Mutating a minibinder against a bacillus RNA polymerase

The target is RNA polymerase from Bacilli, or possibly one domain of it: MKIAFKELRKTPFEVKASVKNLKKTYKIQLKLANLQEMFSEDVSDKVDQEVEKTEEEQLKEEIAKNQRNITKTEKAMEGLDSVTEYVVDMLKLKESEADKLEELSQEEVMAIAQRLNMRLMGMTEAEIEETLAESDDDEGLE

The binder starts as this sequence: RRFRVDRRGRVYFVVYRRGGRRPLLAFRVSSSPGLDLDERLSFLAEVYEESPDYELREVSREEFLRAARAL

Computed backbone of the complex, before any changes:
Amino acid sequence: MKIAFKELRKTPFEVKASVKNLKKTYKIQLKLANLQEMFSEDVSDKVDQEVEKTEEEQLKEEIAKNQRNITKTEKAMEGLDSVTEYVVDMLKLKESEADKLEELSQEEVMAIAQRLNMRLMGMTEAEIEETLAESDDDEGLE
Amino acid sequence: RRFRVDRRGRVYFVVYRRGGRRPLLAFRVSSSPGLDLDERLSFLAEVYEESPDYELREVSREEFLRAARAL
């Protein structure tokens, strides 16, 4: 299939809808879900709302909280690295194109990976655009 | 096989954290040249069956659109 990412280059990329590429595409979904969850931070910040604690318990909790934050950041970086590698591999990016990808924001890289995902799962460009638009009229454009 | 495939061969999904209600991903699966729908669905199901953190829910088209637009 052909897919365009003008932020990386002017011409469309050719991506083969092979079993190998499809398996990679489904596996990266777990990383995308994790990243989406992490960027929506509401879930992780409620753990510490209550407790009557000794000074020792408070210090241990603070250390554990700092460790969780470090681990969360490391997982986010690992996830983003995995998504970046997925995009480079799927589009067969040249070094200059991969450099442009590395200059994009996390949100932009995720958007590229999600569009790749949707296209390989059988969505057309028109269907992707329709899905992302705020519209009630969604009558099978294909 | 247990999926609600519409007349055009489409199945809609939203991904949640297990026990959660906030959409994390939304996508449609359909047949395309090279791989049929059953193969695509089988690979997809395998990925999420192995996940302890995330679950895949088959949803209506309306639910899919609502979730995708909230992302």
């Amino acid at each position: 299939m052909k897919i365009a990412f003008k932020e990386l280059r002017k011409t469309p990329f050719e991506v083969k809808a092979s079993v190998k590429n499809l398996k990679k595409t489904y596996k990266i979904q777990l990383k995308l879900a994790n990243l989406q969850e992490m960027f929506s931070e509401d879930v992780s910040d409620k753990v510490d709302q209550e407790v009557e604690k000794t000074e020792e318990e408070q210090l241990k909790e603070e250390i554990a909280k700092n460790q969780r934050n470090i681990t969360k950041t490391e997982k986010a970086m690992e996830g983003l690295d995995s998504v970046t590698e997925y995009v480079v591999d799927m589009l067969k990016l040249k070094e200059s194109e991969a450099d442009k990808l590395e200059e994009l924001s996390q949100e932009e890289v995720m958007a590229i990976a999600q569009r790749l995902n949707m296209r390989l799962m059988g969505m057309t460009e028109a269907e992707i655009e329709e899905t992302l638009a705020e519209s009630d009229d969604d009558e099978g454009l294909e | 096989r247990r999926f609600r495939v519409d007349r055009r061969g489409r199945v809609y999904f939203v991904v949640y954290r297990r026990g959660g209600r906030r959409p994390l991903l939304a996508f449609r699966v359909s047949s395309s040249p090279g791989l049929d729908l059953d193969e695509r669905l089988s690979f997809l199901a395998e990925v999420y069956e192995e996940s302890p953190d995330y679950e895949l829910r088959e949803v209506s088209r309306e639910e899919f659109l609502r979730a995708a637009r909230a992302l």

All structures and binding outcomes here come from computed models of the complex, not from measurement.

Can you tell me whether mutating the binder's Arg28 to Ser and Phe43 to Leu improves or worsens predicted binding?

Result: It improves it, and this variant becomes the parent sequence. Ser28 gives up arginine's salt bridge to target Glu127 and hydrogen bond to the Gly122 backbone. Leu43, in the first helix, still rests against target Lys23 and Tyr26 but no longer reaches Val19. These losses do not explain the gain, and neither mutation can be credited alone.

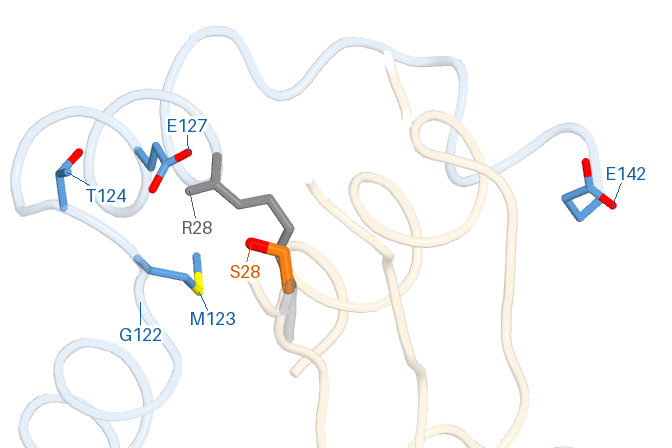
Arg28 to Ser near target Gly122, Met123 and Glu127, with the old side chain gray, the new one orange and target residues blue. Throughout, dashed lines are the polar contacts of just the one model drawn; a bond that most other predictions lack is treated as absent in the text.

Might the variant with Ser30 to Ala and Asp36 to Ser be expected to bind more poorly?

Result: No; binding should be similar, and the parent stays. Loop residue 30 loses a hydrogen bond to target Gly122 but keeps its backbone bond to Met121, which needs no particular side chain. Position 36 has no lasting target contact either way.

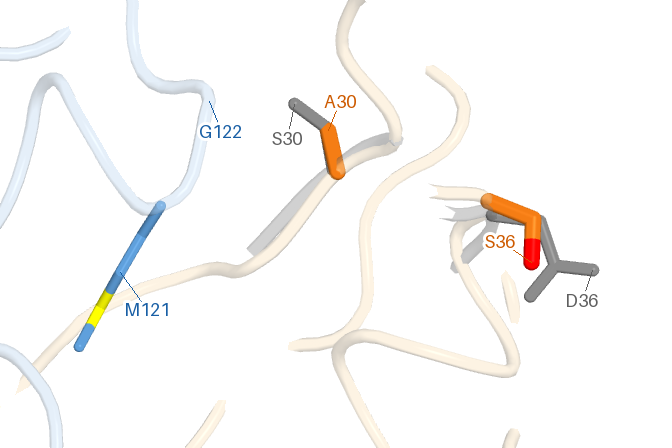
Ser30 to Ala and Asp36 to Ser, with target Met121 and Gly122.

Would Leu24 to Ser, Ala26 to Glu, Tyr48 to Phe and Arg69 to Pro help or hurt the predicted interaction?

Result: Hurt, badly. The variant cannot be placed reliably on the target, so only the old contacts offer clues. Leu24 lay against target Ala33 and Glu37, and Tyr48 hydrogen-bonded to Gln29, which phenylalanine cannot do. Glu26 may also put a charge near target Met118, and proline may disturb the second helix.

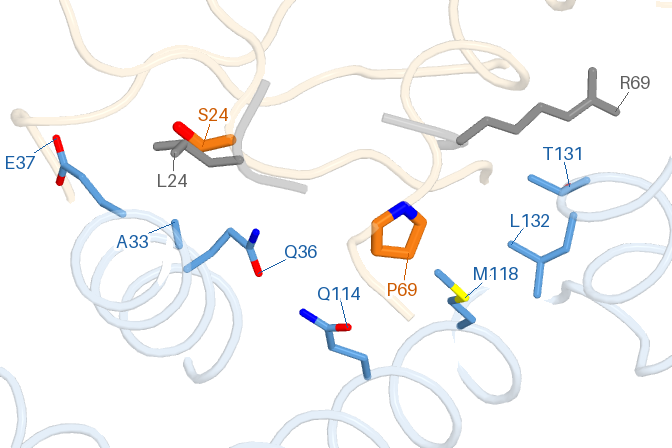
Arg69 to Pro and Leu24 to Ser, laid onto the parent's pose, with target Ala33, Glu37 and Thr131.

Is predicted binding preserved with Arg22 to Leu, Tyr48 to Asn and Leu65 to Asn?

Result: No, it is greatly reduced, and the model settles on no trustworthy arrangement. In the parent, Arg22 touches target Ser40, Tyr48 covers Gln29 and Leu30, and Leu65 meets Thr131. Short, polar asparagines probably replace those larger surfaces poorly. Both variants lacking Tyr48 fare badly, though each carries other mutations.

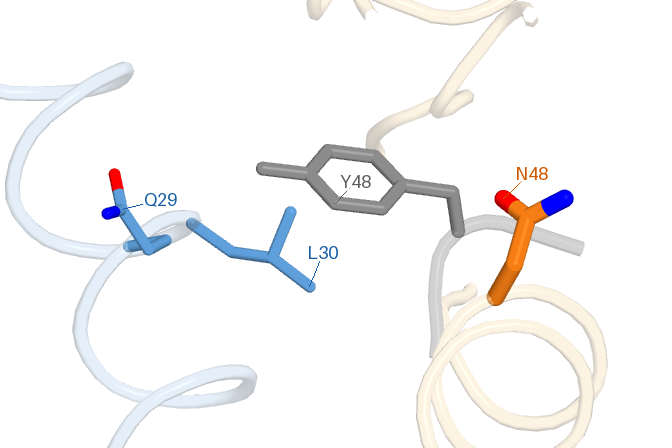
Tyr48 to Asn, with target Gln29 and Leu30.

Can you tell me whether Val29 to Trp, Arg40 to Phe and Arg69 to Phe improve or worsen modelled binding?

Result: They worsen it sharply, leaving the binder's position uncertain. Val29 only grazed target Met121, while Arg40 hydrogen-bonded to the target backbone at Leu120, and Arg69 at Glu130 and Thr131. Phenylalanine side chains cannot make such bonds, and the new rings may crowd the interface or the binder's own fold.

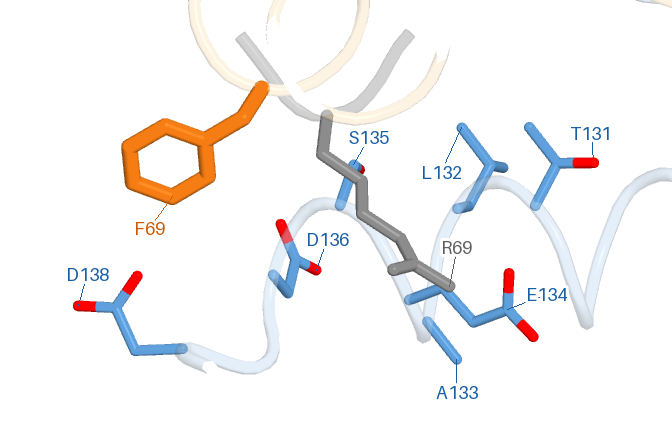
Arg69 to Phe, with target Thr131, Ala133 and Glu134.

Might Ser30 to Ala, Gly34 to Ala, Arg40 to Ser and Leu71 to Ile be expected to weaken binding?

Result: No; this variant should bind better, and it becomes the parent. Ala34 adds a methyl group against target Ser18 and Val19, where glycine made no stable contact. Ser40 gives up Leu22 and Leu120 but fits against target Tyr26 and hydrogen-bonds to it. Ile71 keeps the contact with Gln36, while Ala30 now only brushes Met121. Since Ala30 appeared earlier in a neutral variant, positions 34 and 40 are plausible sources of the gain, though neither is isolated.

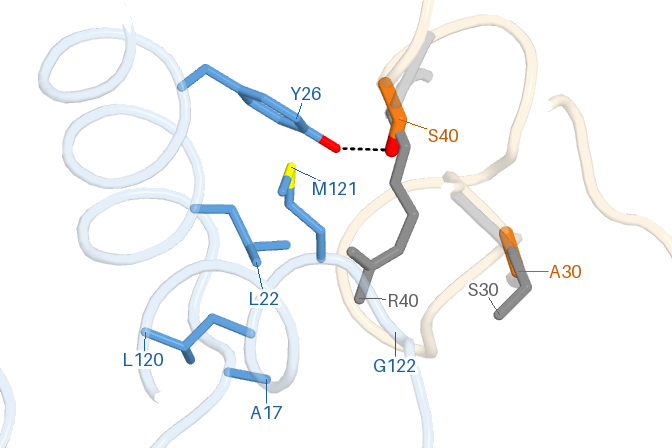
Arg40 to Ser and Ser30 to Ala, with target Leu22, Tyr26, Leu120 and Met121.

Would Arg10 to His, Val15 to Ile, Tyr54 to Arg and Ile71 to Leu help or hurt predicted binding?

Result: Hurt, by a wide margin. His10 hydrogen-bonds to target Glu127 but loses arginine's salt bridge there and its bond to Gly122. On the third strand, Arg54 gains a salt bridge to Glu37 but lacks the ring that lay over target Ala33 and Asn34. Ile15 reaches Ala33, and Leu71 still meets Gln36. The new charge pair apparently does not offset the losses.

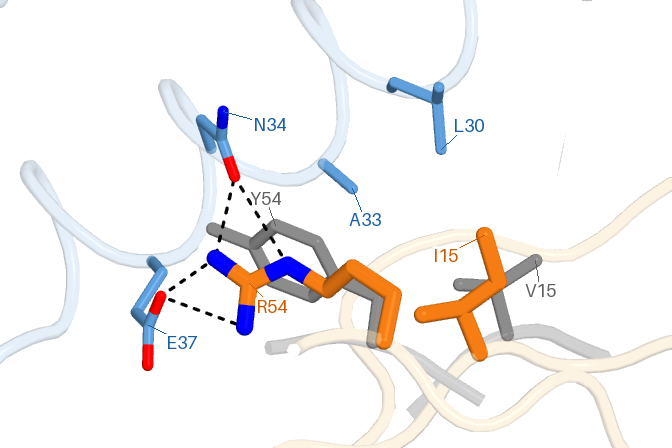
Tyr54 to Arg and Val15 to Ile, with target Ala33, Asn34 and Glu37.

Is binding expected to be preserved with Leu35 to Met, Phe64 to Met and Arg69 to His?

Result: Preserved and improved, making this the new parent. Each residue keeps its target partners: Met35 against Val19 and Leu22, Met64 against Thr131, and His69 bonded to the Glu130 backbone. Binder Val29 also comes to rest on target Tyr26. Flexible methionines may fit these surfaces more closely, but the contacts say little about the cause.

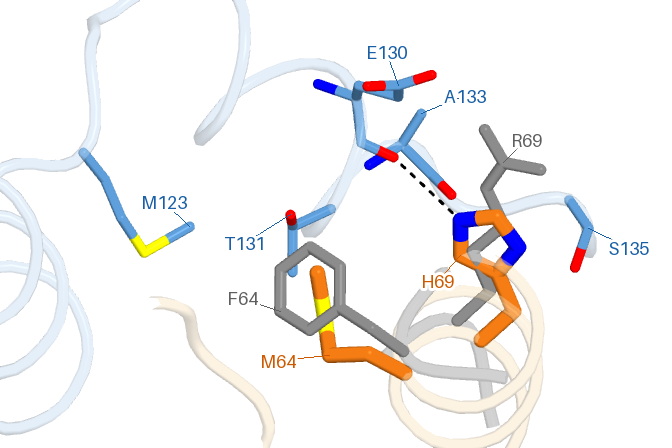
Arg69 to His and Phe64 to Met, with target Glu130 and Thr131.

Can you tell me whether Arg10 to Met, Tyr54 to Thr and Leu65 to Lys improve or worsen predicted binding?

Result: They worsen it. Met10 still touches target Glu127, but without a charge it forms no salt bridge, and the bond to Gly122 goes too. Thr54 seems too short to maintain tyrosine's hydrogen bonds to target Asn34 and Glu37. Lys65 pairs with Glu130 but leaves Thr131.

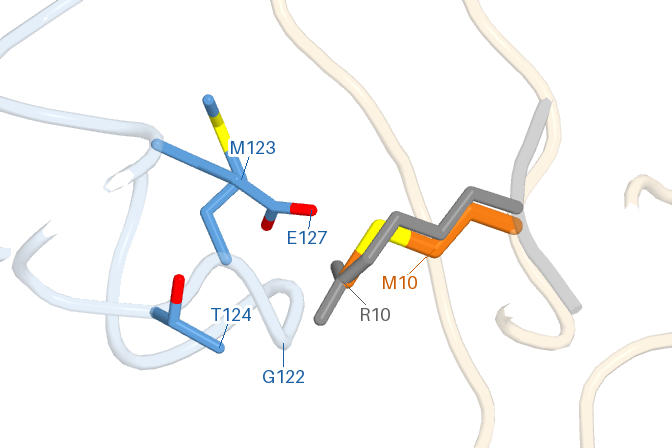
Arg10 to Met, with target Gly122, Met123 and Glu127.

Might the variant with Leu25 to Tyr and Leu43 to Val be expected to bind more poorly?

Result: Yes, poorer binding is expected. On the second strand, Tyr25 leaves target Ala33, reaches Gln29, Gln114 and Met118, and hydrogen-bonds to Asn117. Val43 keeps leucine's partners. However, the backbone bond between binder Ala30 and target Met121 disappears, as does Val29's contact with Tyr26, suggesting that the larger ring shifts the strand.

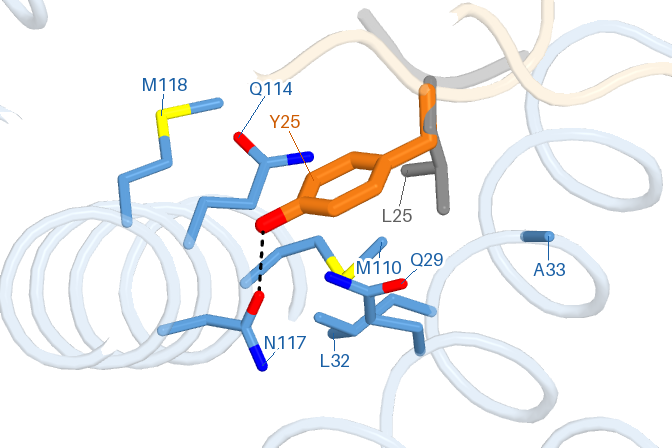
Leu25 to Tyr, with target Gln29, Leu32, Gln114, Asn117 and Met118.

Would Leu24 to Thr and Ser28 to Trp help or hurt the modelled interaction?

Result: Hurt, severely. Thr24 touches target Ala33 instead of Gln36 and Glu37. Trp28 spreads over target Gly122, Met123 and Glu127, while binder Arg10 loses its hydrogen bond to Gly122 and its close packing with Glu127. The bulky ring may take space that Arg10 needs.

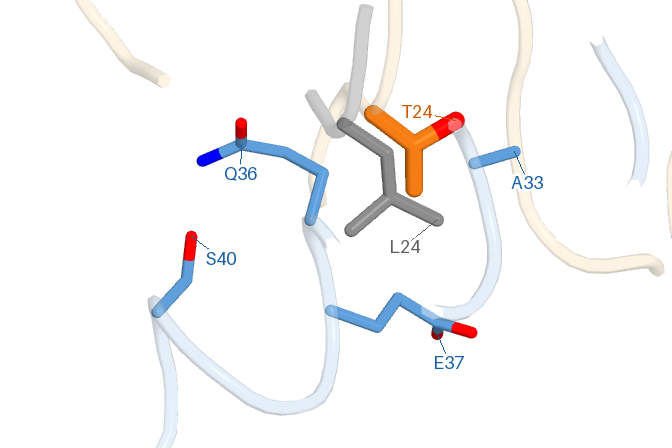
Leu24 to Thr, with target Ala33, Gln36 and Glu37.

Is predicted binding preserved with Met35 to Tyr and Leu44 to Lys?

Result: No, it is reduced. Tyr35 trades target Val19 for Ala17 and bonds to the Leu120 backbone, while neighbouring Ala34 loses target Ser18. Lys44 still touches target Tyr26, but binder Val29 and Ser40 no longer pack against that ring. A rigid side chain in the loop and a charge beside Tyr26 could each unsettle this largely nonpolar patch.

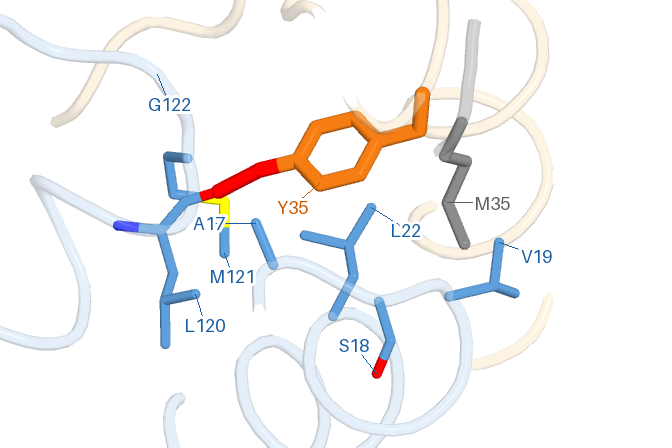
Met35 to Tyr, with target Ala17, Val19, Leu22 and Leu120.

Can you tell me whether Arg22 to Asp, Leu25 to Val, Ser32 to Pro and Tyr54 to Arg improve or worsen computed binding?

Result: They worsen it greatly. Asp22 loses the hydrogen bond to target Ser40, Val25 keeps Leu32 and Ala33, and Pro32 settles against Leu22. Arg54 again forms a salt bridge with target Glu37 and leaves Ala33, and binder Tyr48 loses its bond to Gln29. Every replacement of Tyr54 comes with a predicted loss, although none is tested alone.

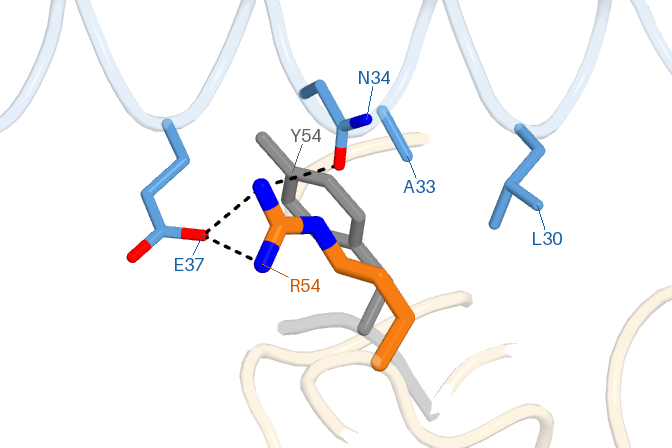
Tyr54 to Arg, with target Leu30, Ala33, Asn34 and Glu37.

Might Ser28 to Pro, Ala30 to Ser and His69 to Arg be expected to weaken binding?

Result: Yes, it should be weaker. Pro28 sits closer to target Met121 through Met123, but residue 30 loses its backbone bond to Met121, perhaps because proline distorts the strand. Arg69 gains a salt bridge to target Glu130 as binder Arg61 loses its own, so one charge pair merely replaces another.

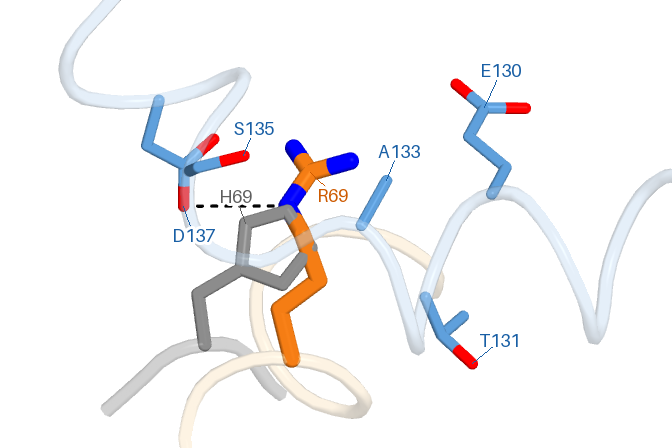
His69 to Arg, with target Glu130 and Thr131.

Would Arg10 to Ala, Tyr12 to Gly, Leu24 to His and Phe27 to Asn help or hurt predicted binding?

Result: Hurt, heavily. Ala10 loses hold of target Gly122 and Glu127, and His24 moves from Gln36 to Ala33. Asn27 hydrogen-bonds to target Asn117 and touches Met118 but abandons Gln29 and Met121, which the phenyl ring covered. Position 12 makes no lasting target contact, though glycine could weaken the first strand.

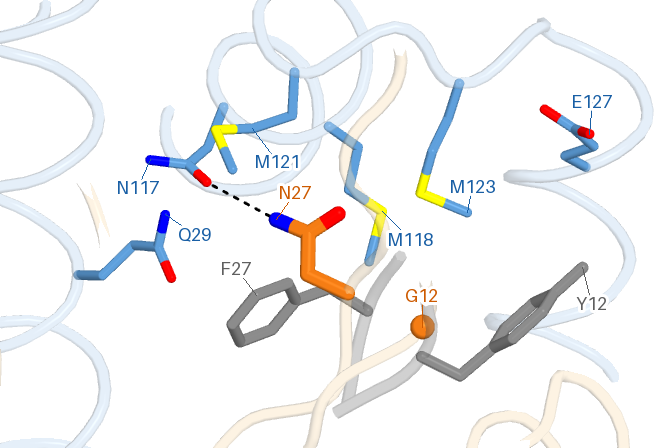
Phe27 to Asn and Tyr12 to Gly, with target Gln29, Asn117, Met118 and Met121.

Is predicted binding preserved with Arg17 to Glu, Phe27 to Leu and Ala34 to Asn?

Result: No, it is reduced. Glu17 replaces a salt bridge to target Glu37 with a like charge, which probably repels it. Leu27 keeps target Met121 but not Gln29, and Asn34 trades contact with Ser18 for a hydrogen bond to the Ala17 backbone.

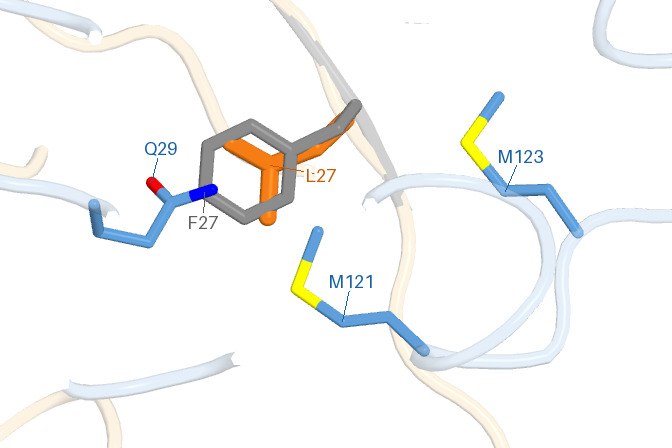
Phe27 to Leu, with target Gln29, Met121 and Met123.

The best design carries Ser28, Ala30, Ala34, Met35, Ser40, Leu43, Met64, His69 and Ile71. It has a confidently modelled interface and is predicted to bind far better than the start: RRFRVDRRGRVYFVVYRRGGRRPLLAFSVASSPAMDLDESLSLLAEVYEESPDYELREVSREEMLRAAHAI

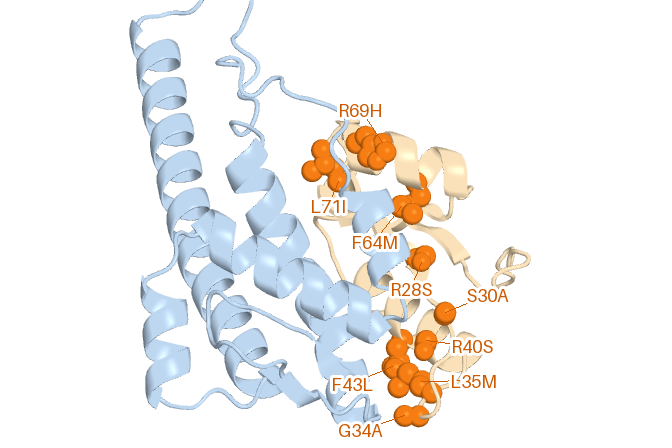
The whole final complex, with the target pale blue, the binder pale orange and side chains that differ from the start as orange spheres.

What does this target want from a binder? Because the mutations come in groups, preferences at single positions are inferences. The predictions favor aliphatic side chains along the target helix from Val19 to Glu37: Met35 at Val19 and Leu22; Val29, Leu43, Leu44 and Val47 around Tyr26; Leu25 at Leu32 and Ala33; and Leu24 at Gln36 and Glu37. They favor binder Phe27 across Gln29 and Met121, and tyrosines that both pack and hydrogen-bond, Tyr48 at Gln29 and Tyr54 at Asn34 and Glu37.

The target's Glu127, Glu37 and Glu130 are met by binder Arg10, Arg17 and Arg61, with Met64, Leu65 and His69 gathered around Glu130 and Thr131. Small residues suit binder positions 28, 30, 34 and 40. The predictions argue against bulky rings at 25, 28 and 35, proline at 28, negative charge facing Glu37, and giving up Arg10, Leu24, Phe27 or either interface tyrosine, even for a new polar contact.